# Side-chain replacements in a minibinder against a Knr4/Smi1-like protein

The target is a Knr4/Smi1-like domain-containing protein from Corynebacterium.

Target sequence: MSELSREIPNAIDRVNAAWDRIEAMLPAEALGDPATEAELNQLEQDLGLALPDYVRASWLRHASTDGDSWDGGWIASPAQISNDYRMWTETEANGGFEDFLEEADDNADSDGKWYHEAWIPLTHDYGGNHICLDTRSGRLVDMDHESGSSFLDTSDWVAYLENTVHLLETKGRPSTY

Starting binder sequence: SEEERRALEEFREFLDRLLEKGVIDEDEAEYLFEMFAESLEHAGLESAFRFFRLQARRFRKFL

Co-folded model of the target and the binder:
């Protein structure tokens, strides 16, 4: 049982309810297939990190999106998450961000790193930006690899999905912009 | 467009250099090229060059 699921009331039920609403408002072509349990287990092995149960529940509904951008771009498949995580952690380990660190903005408790190894990139925008899960806190990080990272006001992935429902209901699109 | 074609050529040349140095293999080169092309298609030239800069940073110490 994940410690993070105990901190978010009714997280799995809310994830499923949010996806039910999203499915009613977006065409089927905009929503990817569910991940399998095996894909998610492989992802945890690739990362060396545990997925909170509500994140796992979310990917068991839809493991990617297409069409219109959501906030942070598009929901990333397990394979994309694994590849992005490897790219970022390799870039950090190879000193690729060293010229940014004098200007580092420590907005997301990054321990002086540009990309923290505890962050799981849940979305991708094809430009090297992500909404990441900070597995230490359960908070979301808006990660921009060229300008830095900060915690989102949106408290967690459950809230992210619920906000997407709200955007679809009020603006007819899955993104703030 | 001509700008997009030039961008693809530049990224291909970058990948070829990595291949020649043995830093990546053909499977990784194909994957990276596909991601660059998808970035161009879905998010435009600026996003594609951000992806290019990421790869340059990622492989910096091997170049």
């Amino acid at each position: 049982m994940s410690e993070l699921s105990r901190e978010i009331p009714n997280a799995i039920d809310r994830v499923n309810a949010a996806w039910d609403r999203i499915e009613a408002m977006l065409p089927a072509e905009a929503l990817g297939d569910p991940a399998t349990e095996a894909e998610l287990n492989q992802l945890e092995q690739d990362l060396g990190l545990a997925l909170p149960d509500y994140v796992r529940a979310s990917w068991l509904r839809h493991a990617s999106t297409d069409g219109d951008s959501w906030d942070g771009g598009w929901i990333a498949s397990p394979a994309q998450i694994s590849n992005d995580y490897r790219m970022w952690t390799e870039t950090e380990a190879n000193g690729g961000f060293e010229d940014f660190l004098e200007e580092a903005d420590d907005n997301a408790d990054s321990d002086g790193k540009w990309y923290h190894e505890a962050w799981i990139p849940l979305t991708h925008d094809y430009g090297g930006n992500h909404i990441c899960l900070d597995t230490r806190s359960g908070r979301l990080v808006d990660m921009d690899h060229e300008s830095g990272s900060s915690f989102l006001d949106t408290s967690d992935w459950v809230a992210y999905l619920e906000n997407t429902v709200h955007l679809l209901e009020t603006k007819g699109r899955p993104s703030t912009y | 467009s001509e700008e997009e074609r030039r961008a693809l050529e530049e990224f291909r040349e970058f990948l070829d250099r990595l291949l020649e140095k043995g830093v990546i293999d053909e499977d990784e080169a194909e994957y990276l090229f596909e991601m660059f092309a998808e970035s161009l298609e879905h998010a435009g030239l600026e996003s594609a060059f951000r992806f290019f800069r990421l790869q340059a940073r990622r492989f910096r110490k091997f170049l």

All structures and effects described here come from computational prediction, and none has been measured.

1. The first candidate changes arginine 58 to glutamate in the binder's third helix. The starting design has no reliable placement on the target, so the arginine has no known partners. Computed binding goes down, and the starting sequence remains the working design. The candidate cannot be placed reliably either, which leaves the effect of the charge reversal unexplained.

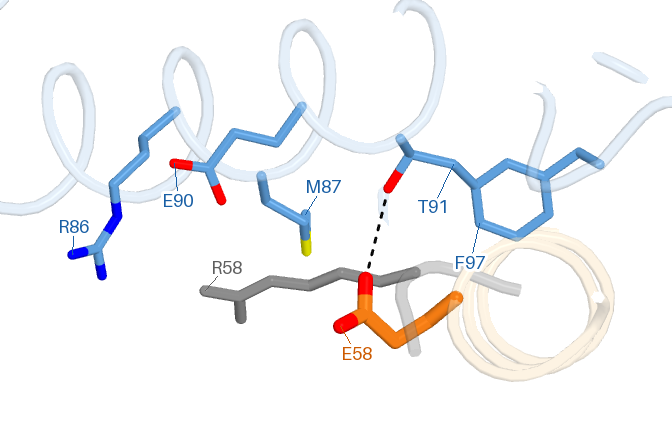
Arginine 58 to glutamate near target Arg86, Met87, Glu90, Thr91 and Phe97, with the old side chain gray, the new one orange and target residues blue. Only one of the repeated predictions is pictured each time, with dashes for its possible hydrogen bonds; some don't hold up in repeat predictions, and the text doesn't count them.

2. In the binder's second helix, glutamate 28 to lysine alters another residue with no assignable contacts. This candidate ranks worse and is set aside. Its position on the target is also uncertain, so no particular interaction can be blamed.

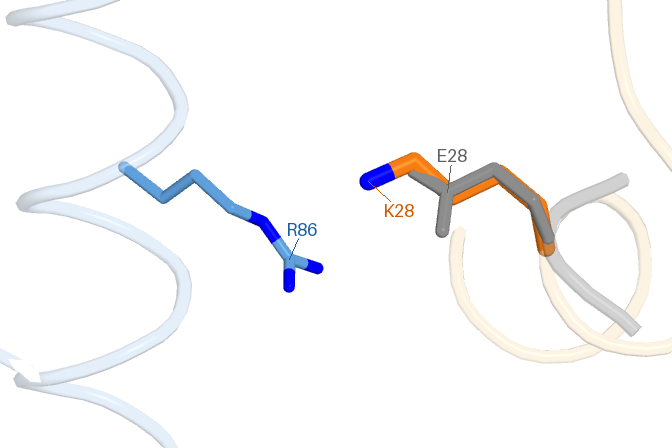
Glutamate 28 to lysine, with target Arg86.

3. Histidine 42 to lysine also falls in the second helix, where the histidine's partners are unknown. The replacement is predicted to strengthen binding and enters the working design. The binder now takes a defined position, with Lys42 forming a salt bridge to target Asp66 and lying against target Tyr126. Lysine probably suits this spot because its hydrocarbon stem can cover an aromatic ring while its charged tip reaches a carboxylate.

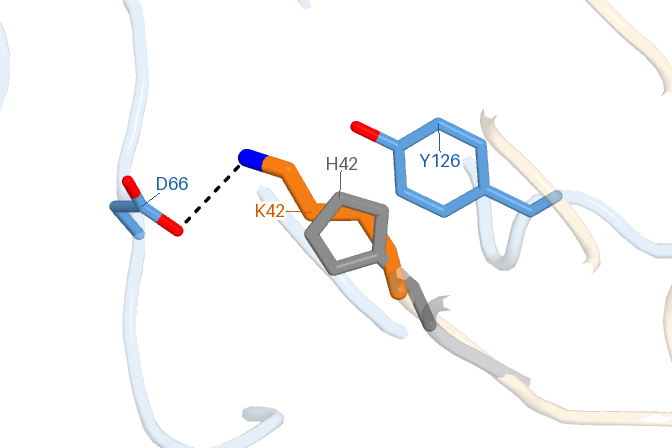
Histidine 42 to lysine, with target Asp66 and Tyr126.

4. Arginine 53 to proline replaces a third-helix residue that rests against target Glu146 and forms a salt bridge with it. The modelled interaction gets weaker, so Arg53 stays. The candidate has no dependable binding position. Proline removes the positive charge and lacks the backbone NH needed for helical hydrogen bonding, and either loss could contribute.

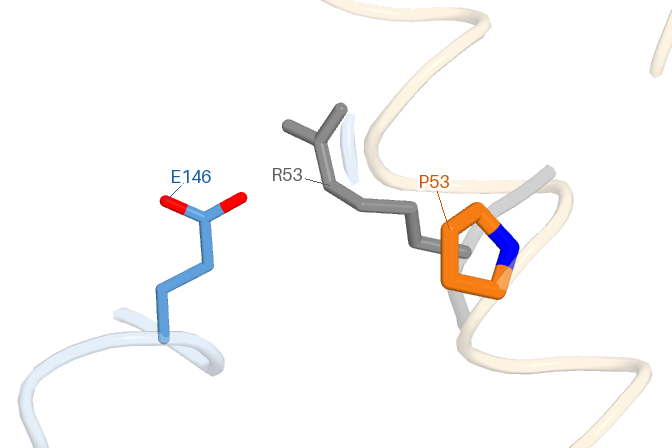
Arginine 53 to proline, with target Glu146.

5. Near the end of the third helix, lysine 61 to arginine changes a residue that hydrogen-bonds to the backbone of target Asn94. Computed binding is essentially unchanged, and the working design keeps lysine. The arginine lies against Asn94 instead of making that hydrogen bond, suggesting that either long, basic side chain will serve here.

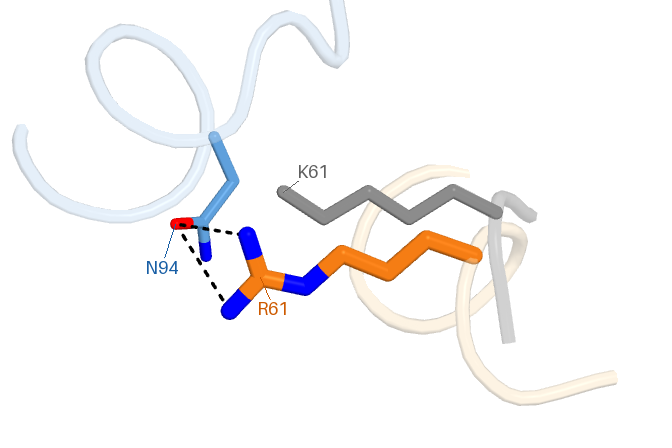
Lysine 61 to arginine, with target Asn94.

6. Leucine 40 to valine shortens a second-helix side chain that has no persistent contact with the target. The candidate ranks far better and becomes the working design. Val40 makes no persistent contact either, but the interface changes elsewhere. Binder Tyr31 gains a hydrogen bond to target Asp84, and binder Phe51 settles against target Gly127 and Gly128. Binder Arg50 leaves target Gly127, binder Leu54 leaves target Met87, and binder Arg57 loses its hydrogen bond to the backbone of target Gly96. The effect appears indirect, perhaps through a change in how the binder's helices fit together.

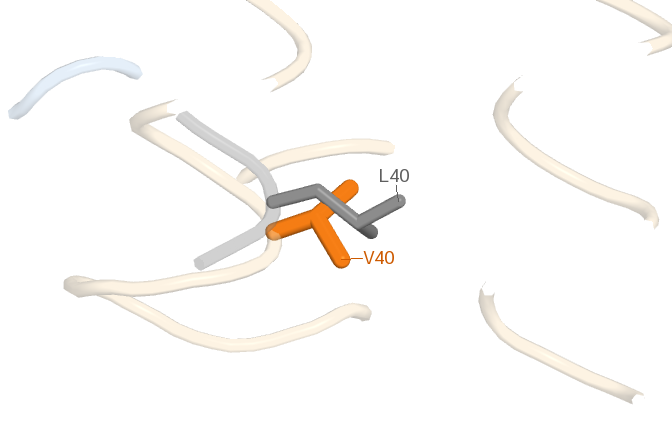
Leucine 40 to valine, with no target residue close enough to be drawn.

7. Phenylalanine 51 to tryptophan enlarges the third-helix ring that lies on target Gly127 and Gly128. Computed binding goes down sharply, and Phe51 is retained. No convincing complex is predicted. Glycines expose the loop's backbone to close packing by a flat ring, but the larger indole may not fit the available space.

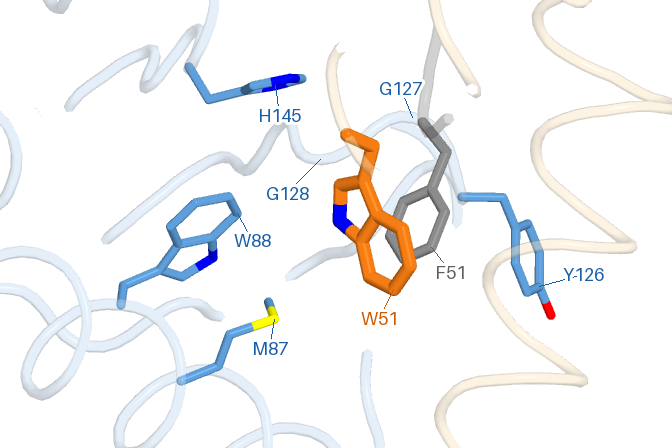
Phenylalanine 51 to tryptophan, with target Met87, Trp88, Tyr126, Gly127, Gly128 and His145.

8. Phenylalanine 51 to aspartate puts a short, acidic side chain in place of the ring covering the same two target glycines. This is predicted to impair binding severely and is not adopted. The binder loses its defined placement. Aspartate offers little nonpolar surface, and burying its charge against the loop would probably be costly.

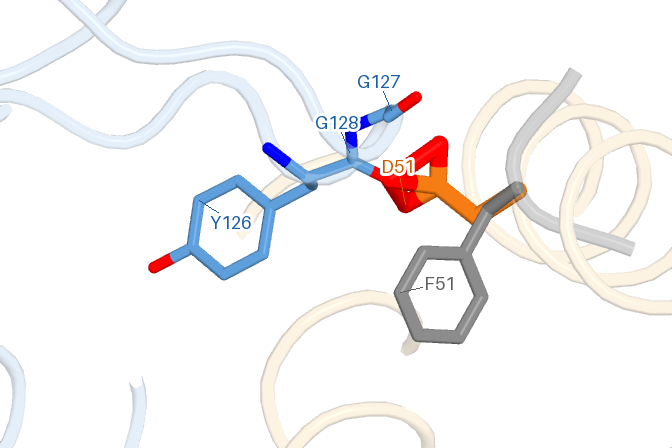
Phenylalanine 51 to aspartate, with target Tyr126, Gly127 and Gly128.

9. Arginine 57 to glutamate reverses a charge in the third helix. The arginine forms a salt bridge with target Glu103, hydrogen-bonds to the backbone of target Asp99 and leans on target Phe100. The modelled interaction gets weaker, and Arg57 stays. Glu57 still touches Phe100 but makes neither polar interaction and sits close to the negative charge of Asp99. Elsewhere, binder Glu28 approaches the like-charged target Glu90, and binder Phe51 leaves target Gly128. The acidic patch around position 57 most likely favors a positive partner.

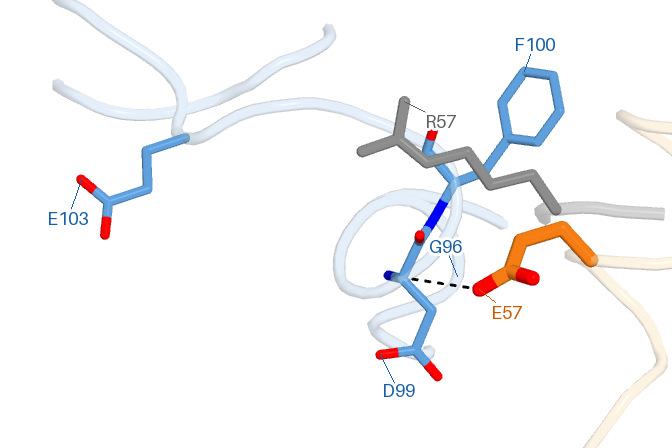
Arginine 57 to glutamate, with target Gly96, Asp99, Phe100 and Glu103.

10. Arginine 50 to tryptophan replaces a third-helix residue that, in the working design, forms a salt bridge with target Glu146. The candidate ranks far worse and is dropped. The binder shifts, with Trp50 lying against target Trp88, Gly128 and His145. Binder Glu28 gains a salt bridge to target Arg86, binder Tyr31 a hydrogen bond to target Gln80, and binder Leu54 a contact with target Met87. However, binder Phe51 leaves both target glycines, and binder Lys42 loses its bridge to target Asp66. The new contacts apparently cannot make up for the lost charge pairs and displaced phenylalanine.

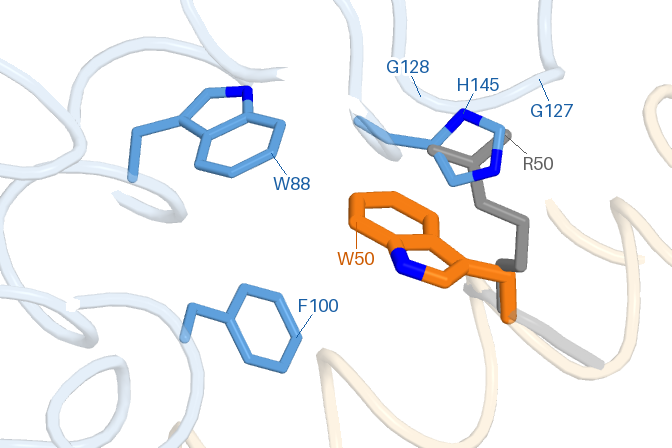
Arginine 50 to tryptophan, with the earlier binder overlaid on the candidate's pose and target Trp88, Phe100, Gly127, Gly128 and His145 drawn.

11. Phenylalanine 33 to tyrosine adds a hydroxyl to a second-helix residue that makes no lasting target contact. Computed binding stays about level, and Phe33 is kept. The tyrosine also stays clear of the target, which probably explains why the addition matters so little.

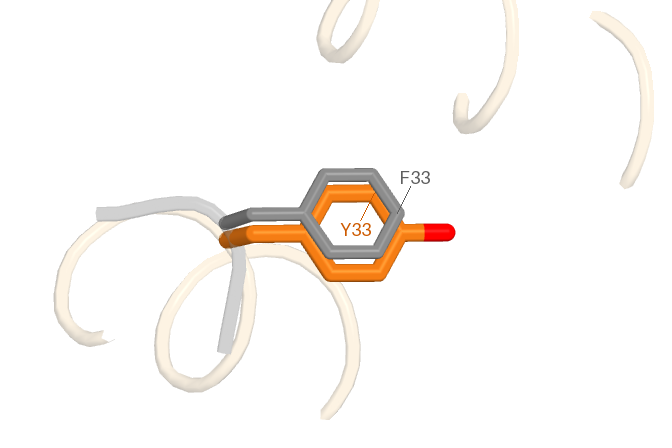
Phenylalanine 33 to tyrosine, with no target residue within drawing range.

12. Glutamate 38 to proline changes a second-helix residue that rests against target Tyr126. The replacement is predicted to weaken binding greatly, so the working design stands. The candidate cannot be placed with confidence. Besides removing the glutamate's contact, proline probably distorts the stretch of helix that presents binder Ser39 and Lys42 to the same tyrosine.

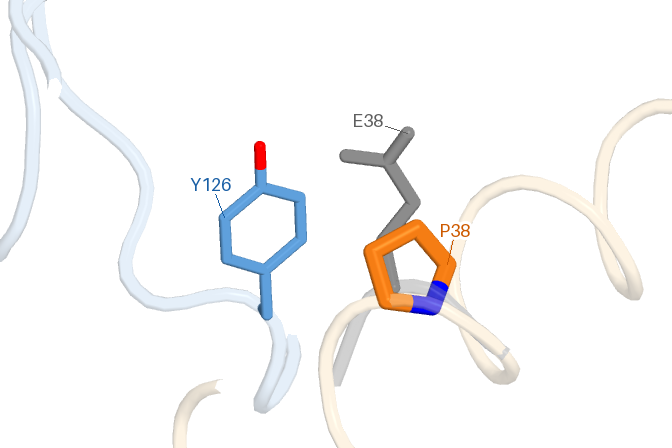
Glutamate 38 to proline, with the candidate overlaid on the earlier design's pose and target Tyr126 drawn.

13. Phenylalanine 51 to glutamine exchanges the ring on target Gly127 and Gly128 for a neutral, flexible amide. The modelled interaction gets much weaker, and phenylalanine again stays. No reliable pose emerges. With tryptophan, aspartate and glutamine all faring badly, the site seems to need both the nonpolar face and the particular size of a phenyl ring.

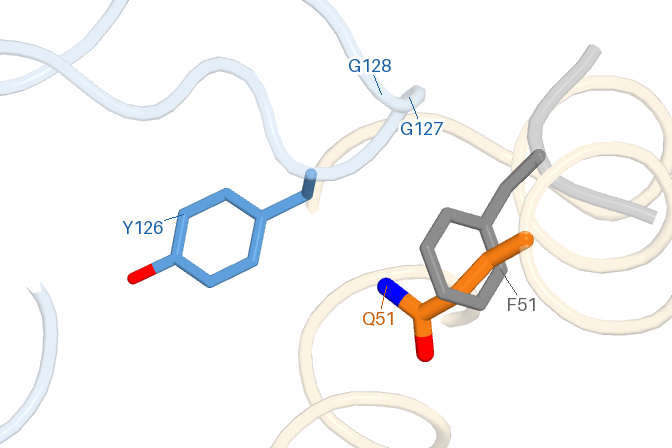
Phenylalanine 51 to glutamine, with target Tyr126, Gly127 and Gly128.

14. Arginine 50 to proline alters the binder residue paired with target Glu146. Computed binding goes down steeply, and Arg50 is retained. The binder's placement becomes uncertain. Like tryptophan, proline cannot form the salt bridge, and it may also disturb the helix immediately before binder Phe51.

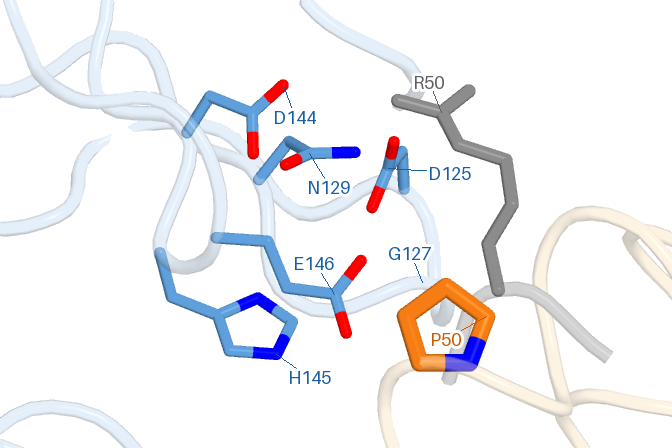
Arginine 50 to proline, with target Asp125, Gly127, Asn129, Asp144, His145 and Glu146.

15. Serine 39 to threonine adds a methyl group to a second-helix residue that touches target Tyr126 and hydrogen-bonds to its backbone. The candidate ranks far worse and is not carried forward. Although the hydroxyl is preserved, no well-defined complex results. The serine probably sits so close to the loop that a branched side chain crowds it or turns the hydroxyl away.

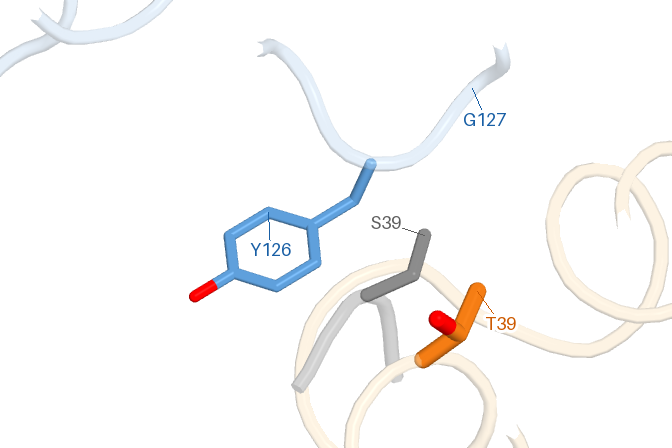
Serine 39 to threonine, with target Tyr126 and Gly127.

16. Glutamine 55 to leucine makes a third-helix position nonpolar, where the glutamine only grazes target Trp88. This is predicted to impair binding heavily, and Gln55 stays. The candidate has no dependable pose. So slight a contact does not explain the loss, though leucine's branched shape might disturb nearby packing.

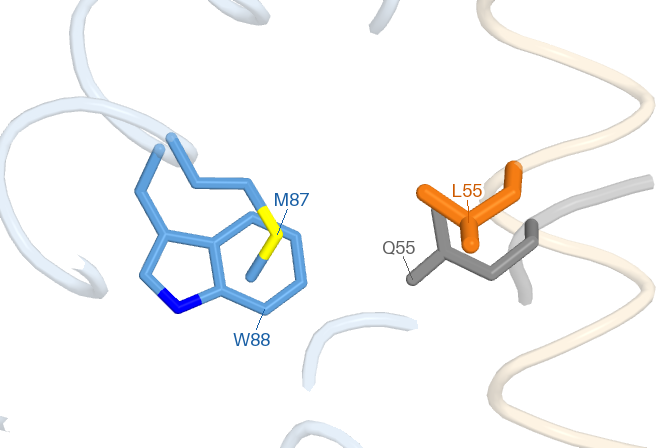
Glutamine 55 to leucine, with target Met87 and Trp88.

17. Arginine 58 to isoleucine changes a third-helix residue that now lies against target Met87 and Thr91 and hydrogen-bonds to the latter. Computed binding goes up substantially, and the replacement joins the working design. Ile58 nestles against target Thr91, Phe97 and Phe100. Binder Tyr31 and Met35 gain contact with target Met87, and binder Ala43 with target Tyr126. In exchange, three pairings are lost: binder Tyr31 with target Asp84, binder Met35 with target Tyr126, and binder Lys42 with target Asp66. The two phenylalanines probably favor a compact hydrophobic partner over a charged one. That would also fit the earlier result with glutamate, although that candidate had no defined pose.

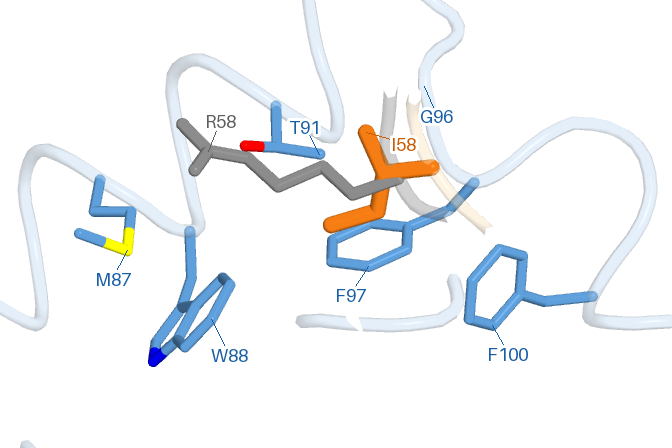
Arginine 58 to isoleucine, with target Met87, Trp88, Thr91, Gly96, Phe97 and Phe100.

18. Alanine 48 to leucine enlarges a third-helix residue that just brushes target Tyr126. The modelled interaction gets far weaker, and Ala48 is kept. The binder again lacks a reliable placement. There may be room for little more than a methyl group here, so leucine could crowd the tyrosine or the neighboring binder helix.

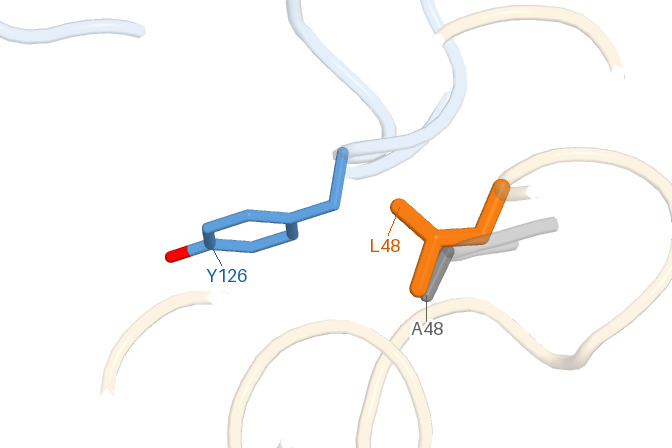
Alanine 48 to leucine, with target Tyr126.

The best design overall is candidate 17, which combines histidine 42 to lysine, leucine 40 to valine and arginine 58 to isoleucine. It ranks far better than the starting design and has a confidently predicted interface.

Final binder sequence: SEEERRALEEFREFLDRLLEKGVIDEDEAEYLFEMFAESVEKAGLESAFRFFRLQARIFRKFL

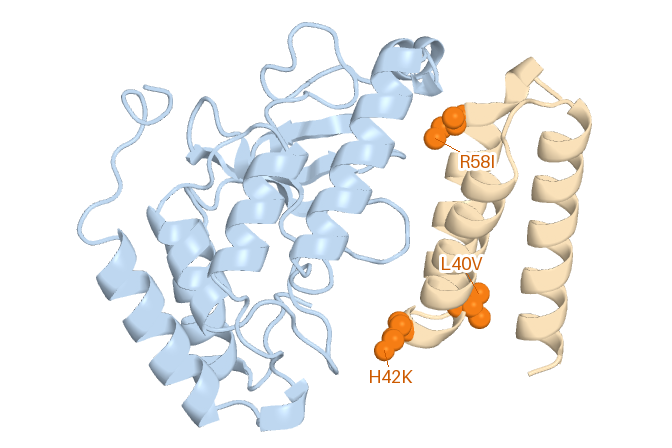
The final complex, with the target pale blue, the binder pale orange and side chains that differ from the start as orange spheres.

For this target, the predictions favor a close fit around the loop bearing Tyr126 and Gly127. Binder Glu38, Ser39, Lys42 and Ala43 surround the tyrosine, with Ala43 also touching target Trp74, while binder Phe51 covers the glycine. The preferred residues are an unbranched serine at 39 to hydrogen-bond with the loop backbone, lysine at 42, a small side chain at 48 and phenylalanine at 51.

On the target's helices, the predictions favor nonpolar packing. Binder Ile58 meets target Thr91, Phe97 and Phe100, binder Leu54 meets target Trp88, Phe100 and the loop residue His145, and binder Tyr31 and Met35 cover target Met87. Positive side chains suit the surrounding acids, with binder Arg53, Arg57 and Lys61 pairing with target Glu146, Glu103 and Glu98, respectively. Arg50, Gln55 and Val40 are also favored, although they are not among the final design's main contacts.

The predictions argue against proline in the contacting helices, negative charge at 57 or 58, extra bulk at 39, 48, 50 or 51, and polar side chains at 51.